# Mutating a nanobody against a Myxococcia host attachment protein

Target, a host attachment protein from Myxococcia (possibly a single domain): MTQTWILVADGSHARLFQTVGNSQPWRLANKLDREHSREKTDRSDSREDRGEHDFARLIAGALETQRQAGNFERLVLVAPPVFLGQLRGELKAPLETCVVRSQSADYTHMSDAELVTHVDIS

Starting nanobody: EVQLVESGGGLVQPGRSLTLSCAASGFFNVISLEGWYRQAPGKQRELVAAIMDEAFGRADSVKGRFTISRDNAKNSIYLQMNSLRPEDTALYYCAATNSVKTWTLHYWGQGTQVTVSS

Folding the sequences together gives this model.
Amino acid sequence: MTQTWILVADGSHARLFQTVGNSQPWRLANKLDREHSREKTDRSDSREDRGEHDFARLIAGALETQRQAGNFERLVLVAPPVFLGQLRGELKAPLETCVVRSQSADYTHMSDAELVTHVDIS
Amino acid sequence: EVQLVESGGGLVQPGRSLTLSCAASGFFNVISLEGWYRQAPGKQRELVAAIMDEAFGRADSVKGRFTISRDNAKNSIYLQMNSLRPEDTALYYCAATNSVKTWTLHYWGQGTQVTVSS
């Protein structure tokens, strides 16, 4: 049985789904939101970039946790171009080799049902 | 060697609060405490909350109820858990990475059990 995990994310929101092979339904395994520090609400572009970088690290850590537990062999990434690049920069060798597909798209506002029709996991 | 020690778990009634603590010892100046994960029986381990320099992340299921904080002087992170529900019952782990190396590597403690039941 081949387990596939699907990440749909941007710099502030992430959903991690699991499925077996290409089958439905997708099961939501984790839904994460990035929150700003309450003590540092500065809206500078540099601070926003660092916040998104930190979120990419958080997501990569969550994915690595699942990889080490043996919970998937295939990983599909869906994220806007810039964040996809940041995220892939945080994936280390065994985790990166699990990536079978990347889709450069901002689908974080789609419902779970809509995602199934827009994301190719084959 | 790095040692992560979780504490603060226990048996509590629904609606009550607990504070979990995680302290790192050993070569802690190369270890970054990142967050809390949990694993309920028959479930996969899931991220609950994480804290970084410029942001933090939190699972949707605990939003508004759980708060992560960090005390760098004590090399510790904390999880304040309010309005506990039976579905929060799980073994809670803190996680850390080796921030000095180019690898992302998770370190885990043994976990602290949280049981929410009448």

All structures and binding outcomes here are computed predictions, not experimental measurements. Numbering is sequential along each chain.

The site spans a helical face, including target Asp54, Leu58, Ala62 and Thr65, and a neighbouring strand and loop from target Asn30 to Glu35. The nanobody engages both, mainly through CDR2 and its framework. Each design mutates the incumbent, the best design so far.

## R58K

The R58K interaction is predicted to lose strength against the starting incumbent. In CDR2, binder Arg58 pairs its backbone with target Asp33 and forms a salt bridge with target Glu35. Lysine keeps the charge but yields no reliable pose, suggesting that charge alone is insufficient.

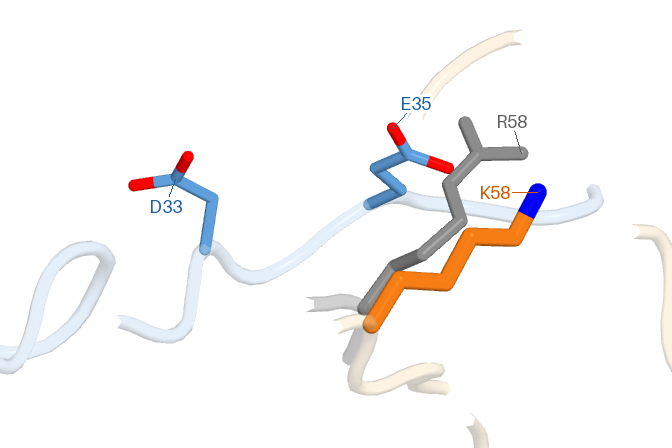
R58K beside target Asp33 and Glu35, with the old side chain gray, the new one orange and target residues blue. Each close-up shows one of several predicted models, with close polar atoms joined by dashes; a bond that most other predictions lack is treated as absent in the text.

## A50Y/M52K

Following A50Y/M52K, predicted binding is reduced. In CDR2, Ala50 rests on target Leu58, while Met52 lies against target Asp54, Arg57 and Leu58. The variant cannot be placed confidently. Tyrosine may crowd the helix, or lysine may be repelled by target Arg57.

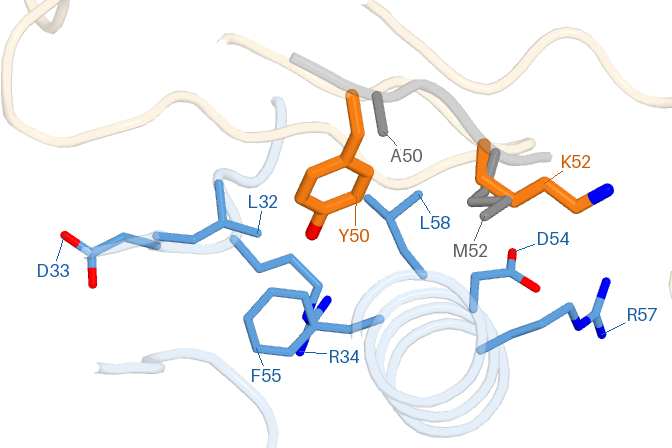
A50Y/M52K with target Asp54, Arg57 and Leu58.

## E54Q

E54Q is expected to leave the binder about as potent as the incumbent, which stays. This CDR2 residue gives up salt bridges to target Arg47 and Arg50, but still touches the latter and keeps its backbone hydrogen bond to target Asp54. Its charge appears dispensable.

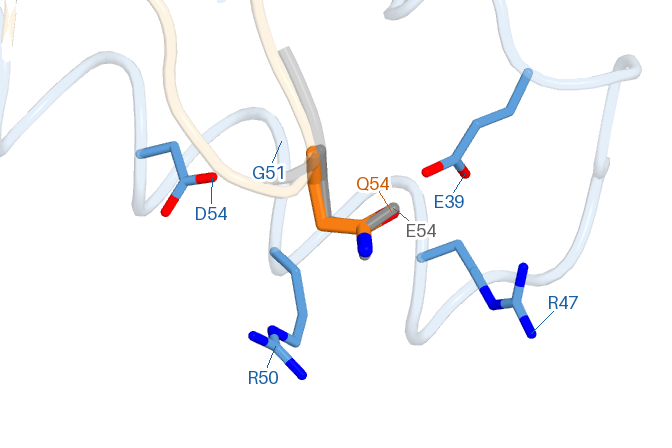
E54Q with target Arg47, Arg50 and Asp54.

## G57L

The modelled G57L interaction gains greatly in strength, and this design becomes the incumbent. CDR2's Gly57 only grazes target Asp33 and Leu58, whereas leucine nestles against target Phe55 and Leu58, plausibly burying hydrophobic surface that glycine leaves uncovered.

Elsewhere, binder Glu34 gains contact with target Leu58 as binder Leu47 loses it. Binder His106 gains a hydrogen bond to target Thr65, and binder Asp53 loses its backbone bond to target Asp54.

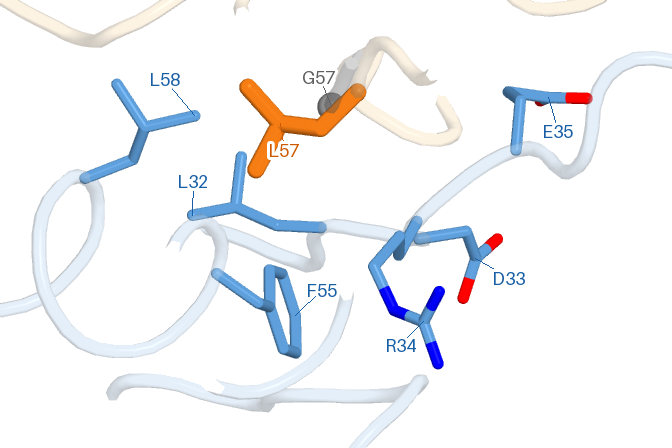
G57L with target Asp33, Phe55 and Leu58.

## D53G/R58E

Following these two CDR2 mutations, predicted binding is sharply reduced, and no dependable pose emerges. Binder Asp53 has little contact to lose, but R58E puts a negative charge beside target Asp33 and Glu35. Repulsion is plausible, although the glycine may contribute too.

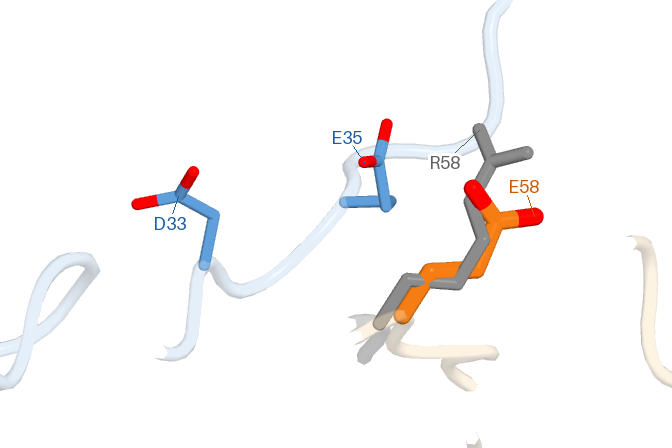
R58E, overlaid on the earlier design's pose, with target Asp33 and Glu35.

## R58Y

R58Y is expected to render the binder far less potent. Tyrosine cannot reproduce arginine's salt bridge to target Glu35, a possible cause, though the variant's placement is too uncertain to interpret.

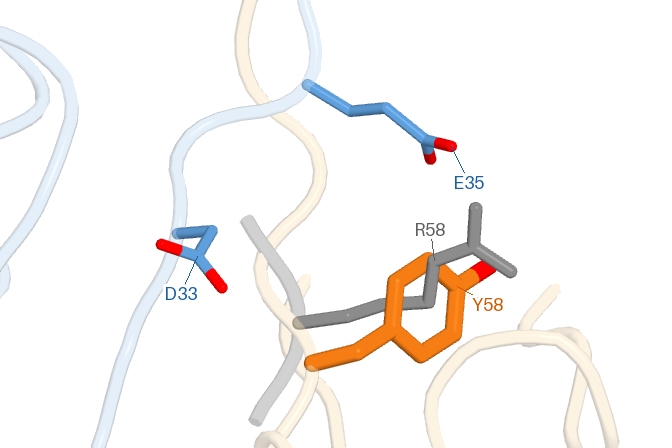
R58Y with target Asp33 and Glu35.

## L57F

The L57F interaction is predicted to lose much of the incumbent's strength. Phenylalanine retains leucine's contacts with target Phe55 and Leu58 and also reaches target Arg34 and Asp54. However, framework Tyr37 loses its packing and hydrogen bond with target Ala62, and binder Met52 leaves target Arg57. The ring may be too bulky to let the surrounding interface settle.

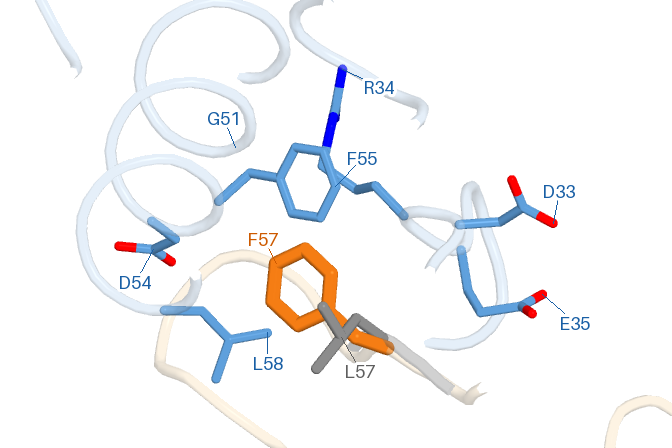
L57F with target Arg34, Asp54, Phe55 and Leu58.

## R58H/T104I

Following R58H/T104I, computed binding falls steeply, with no trustworthy pose. Histidine, short and mostly neutral, probably cannot maintain the bridge to target Glu35. In CDR3, Thr104 touches target Ala60 and Glu64, and the effect of replacing it cannot be separated out.

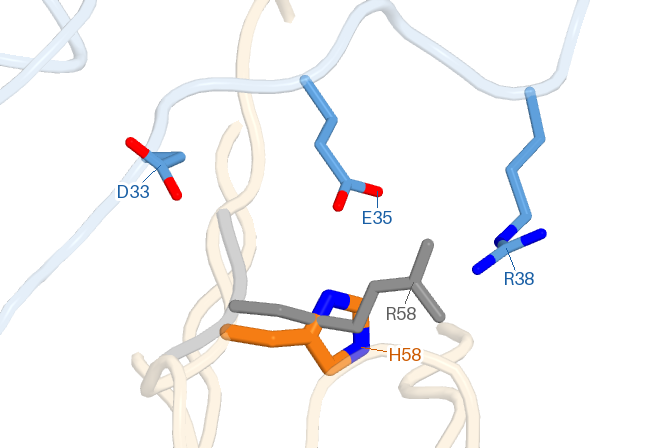
R58H with target Asp33, Glu35 and Arg38.

## M52W

M52W is predicted to make the binder much less potent. Tryptophan touches target Asp54, Arg57 and Leu58, just as methionine does. Framework Gln44 gains a hydrogen bond to target Asn71, but binder Tyr37 parts from target Ala62, and binder Arg58 loses its backbone pairing with target Asp33. The large ring may wedge the surfaces apart.

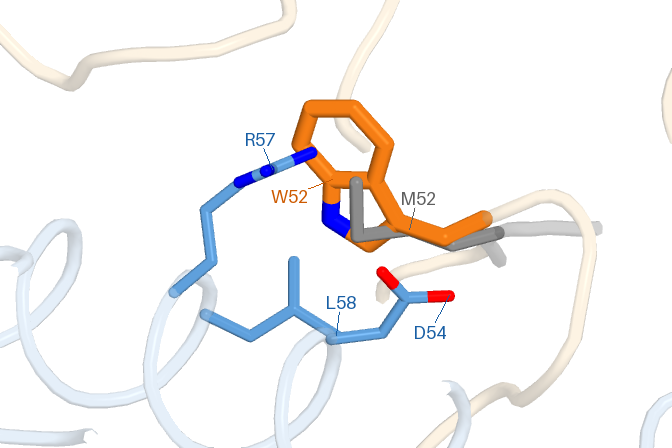
M52W with target Asp54, Arg57 and Leu58.

## D53N/L105S

The modelled D53N/L105S interaction roughly keeps the strength of the incumbent, which stays. CDR2 position 53 only brushes target Asp54 with either side chain. In CDR3, serine turns leucine's glancing contact with target Gln68 into a hydrogen bond, which may merely replace bonds to water.

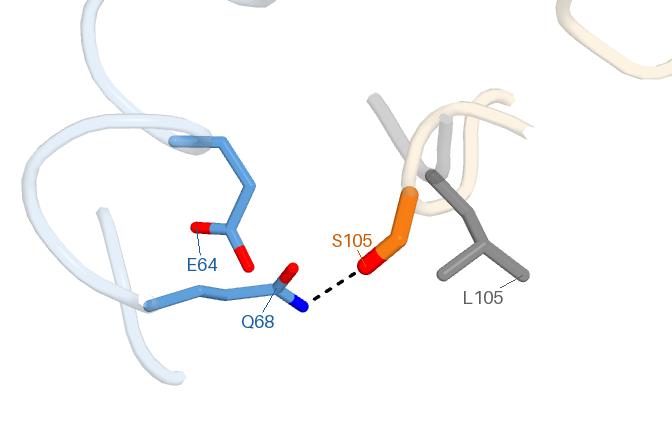
L105S with target Glu64 and Gln68.

## D53E/H106G

Following D53E/H106G, predicted binding is reduced. Binder position 53 remains marginal. CDR3's His106 lies on target Gly61 and hydrogen-bonds to target Thr65, while glycine makes no lasting contact. Binder Glu34 and Tyr37 also release target Leu58 and Ala62, respectively. Losing histidine is the likelier cause, though it is not tested alone.

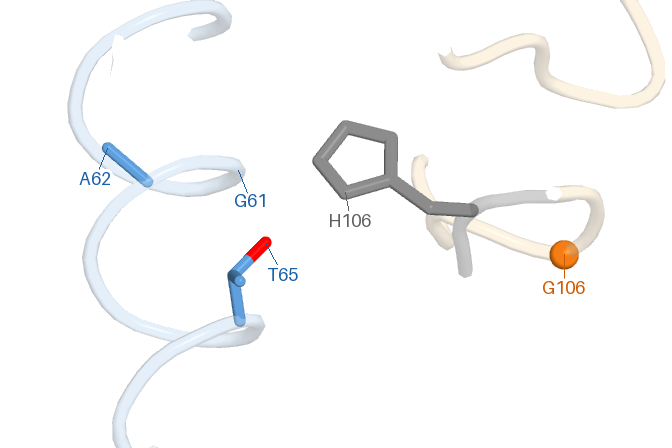
H106G with target Gly61, Ala62 and Thr65.

## T104N

T104N is expected to leave potency about equal, and is not carried forward. Threonine touches target Ala60 and Glu64. Asparagine touches target Glu64 and Lys92 and hydrogen-bonds to the backbones of target Glu90 and Lys92. The cost of stripping water from these polar groups may cancel the benefit.

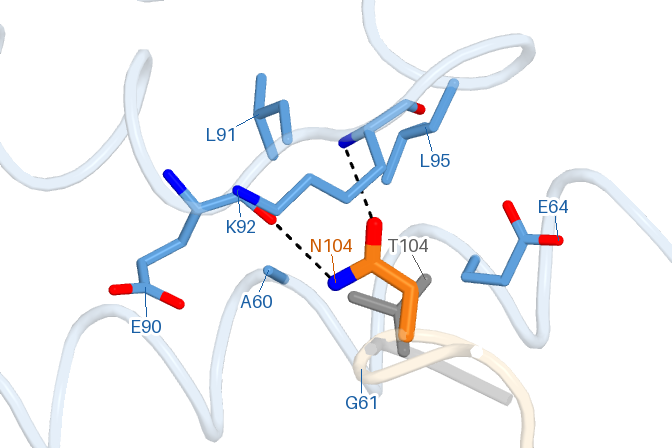
T104N with target Ala60, Glu64, Glu90 and Lys92.

## R58N

The computed R58N interaction is far weaker than the incumbent's. Asparagine preserves backbone pairing with target Asp33, but offers target Glu35 a hydrogen bond in place of a salt bridge. Binder Glu34 and Tyr37 again lose hold of target Leu58 and Ala62. Taken with the lysine result, this suggests that arginine's charge and its long, forked shape both matter.

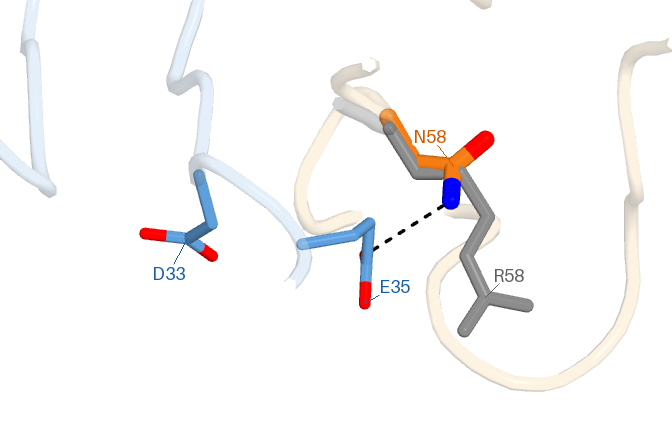
R58N with target Asp33 and Glu35.

## A55V/L105D

Following A55V/L105D, modelled binding is reduced. The incumbent's CDR2 Ala55 has no stable partner, whereas valine meets target Arg34, Gly51 and Asp54. Aspartate in CDR3 loses leucine's faint touch on target Gln68, and binder Tyr37 separates from target Ala62. Either mutation could be responsible.

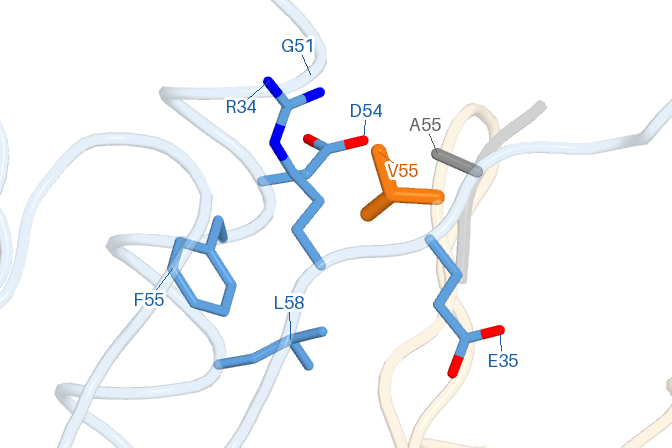
A55V with target Arg34, Gly51 and Asp54.

## A55H

A55H is predicted to render the binder less potent. Unlike alanine, histidine hydrogen-bonds to target Arg34 and His36, touches target Gly51 and bonds through its backbone to target Ser37. Its CDR2 neighbours gain contacts too, yet binder Tyr37 and Met52 let go of target Ala62 and Arg57. The local gains may come at the expense of the fit along the helix.

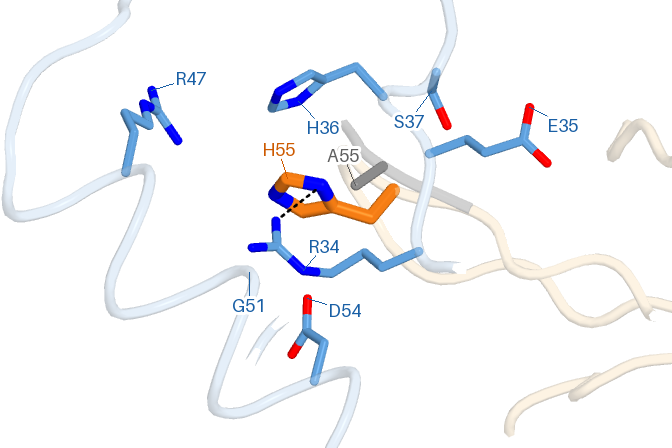
A55H with target Arg34, His36, Ser37 and Gly51.

## A55T/F56K

The A55T/F56K interaction is predicted to gain strength over the incumbent, and both CDR2 mutations are kept. Where alanine lacks a partner, threonine sits against target Arg34 and Asp54 and hydrogen-bonds to the latter. Lysine preserves phenylalanine's packing and backbone pairing with target Glu35.

Binder Arg58 gains a salt bridge to target Asp33, and framework Leu47 reaches target Ala62. Threonine's compact polar fit and lysine's charge near acidic residues could each help, but neither is tested alone.

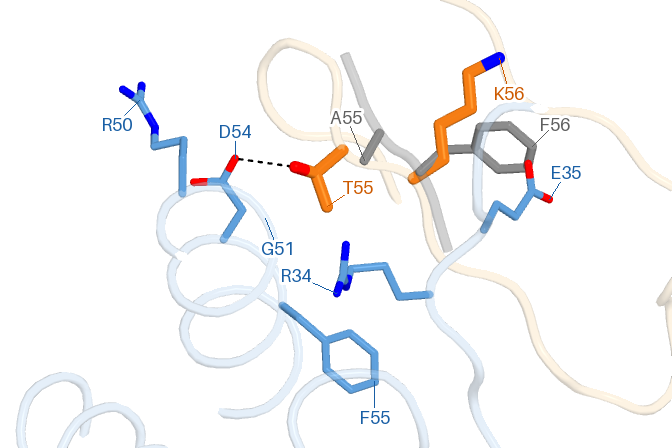
A55T/F56K with target Arg34, Glu35 and Asp54.

## G57L/A55T/F56K

The best design overall carries these three mutations and is predicted to bind far better than the start, with a confidently modelled interface.

Final sequence: EVQLVESGGGLVQPGRSLTLSCAASGFFNVISLEGWYRQAPGKQRELVAAIMDETKLRADSVKGRFTISRDNAKNSIYLQMNSLRPEDTALYYCAATNSVKTWTLHYWGQGTQVTVSS

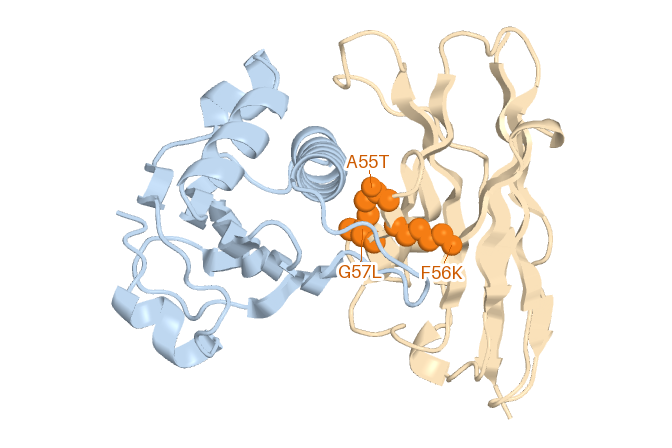
The final complex, with the target pale blue, the binder pale orange and the mutated side chains as orange spheres.

## What this target wants from a binder

The predictions favor a CDR2 that covers the helix while following the adjacent strand. Leucine at binder position 57 suits target Phe55 and Leu58 far better than glycine or phenylalanine. Binder positions 56, 58 and 60 pair their backbones with target Glu35, Asp33 and Lys31. Position 58 calls for arginine, since every design replacing it fares worse. Binder Thr55 and Lys56 are favored as a pair.

Along the helix, the predictions support keeping binder Ala50, Met52 and His106, with framework Tyr37 seated against target Ala62, a contact lost in several of the poorer designs. Binder positions 54 and 104 accept amide side chains without clear benefit.

They disfavor bulky rings at binder positions 52 and 57 and histidine at 55. More contacts at the mutated residue do not ensure better predicted binding, so check what the rest of the interface gives up.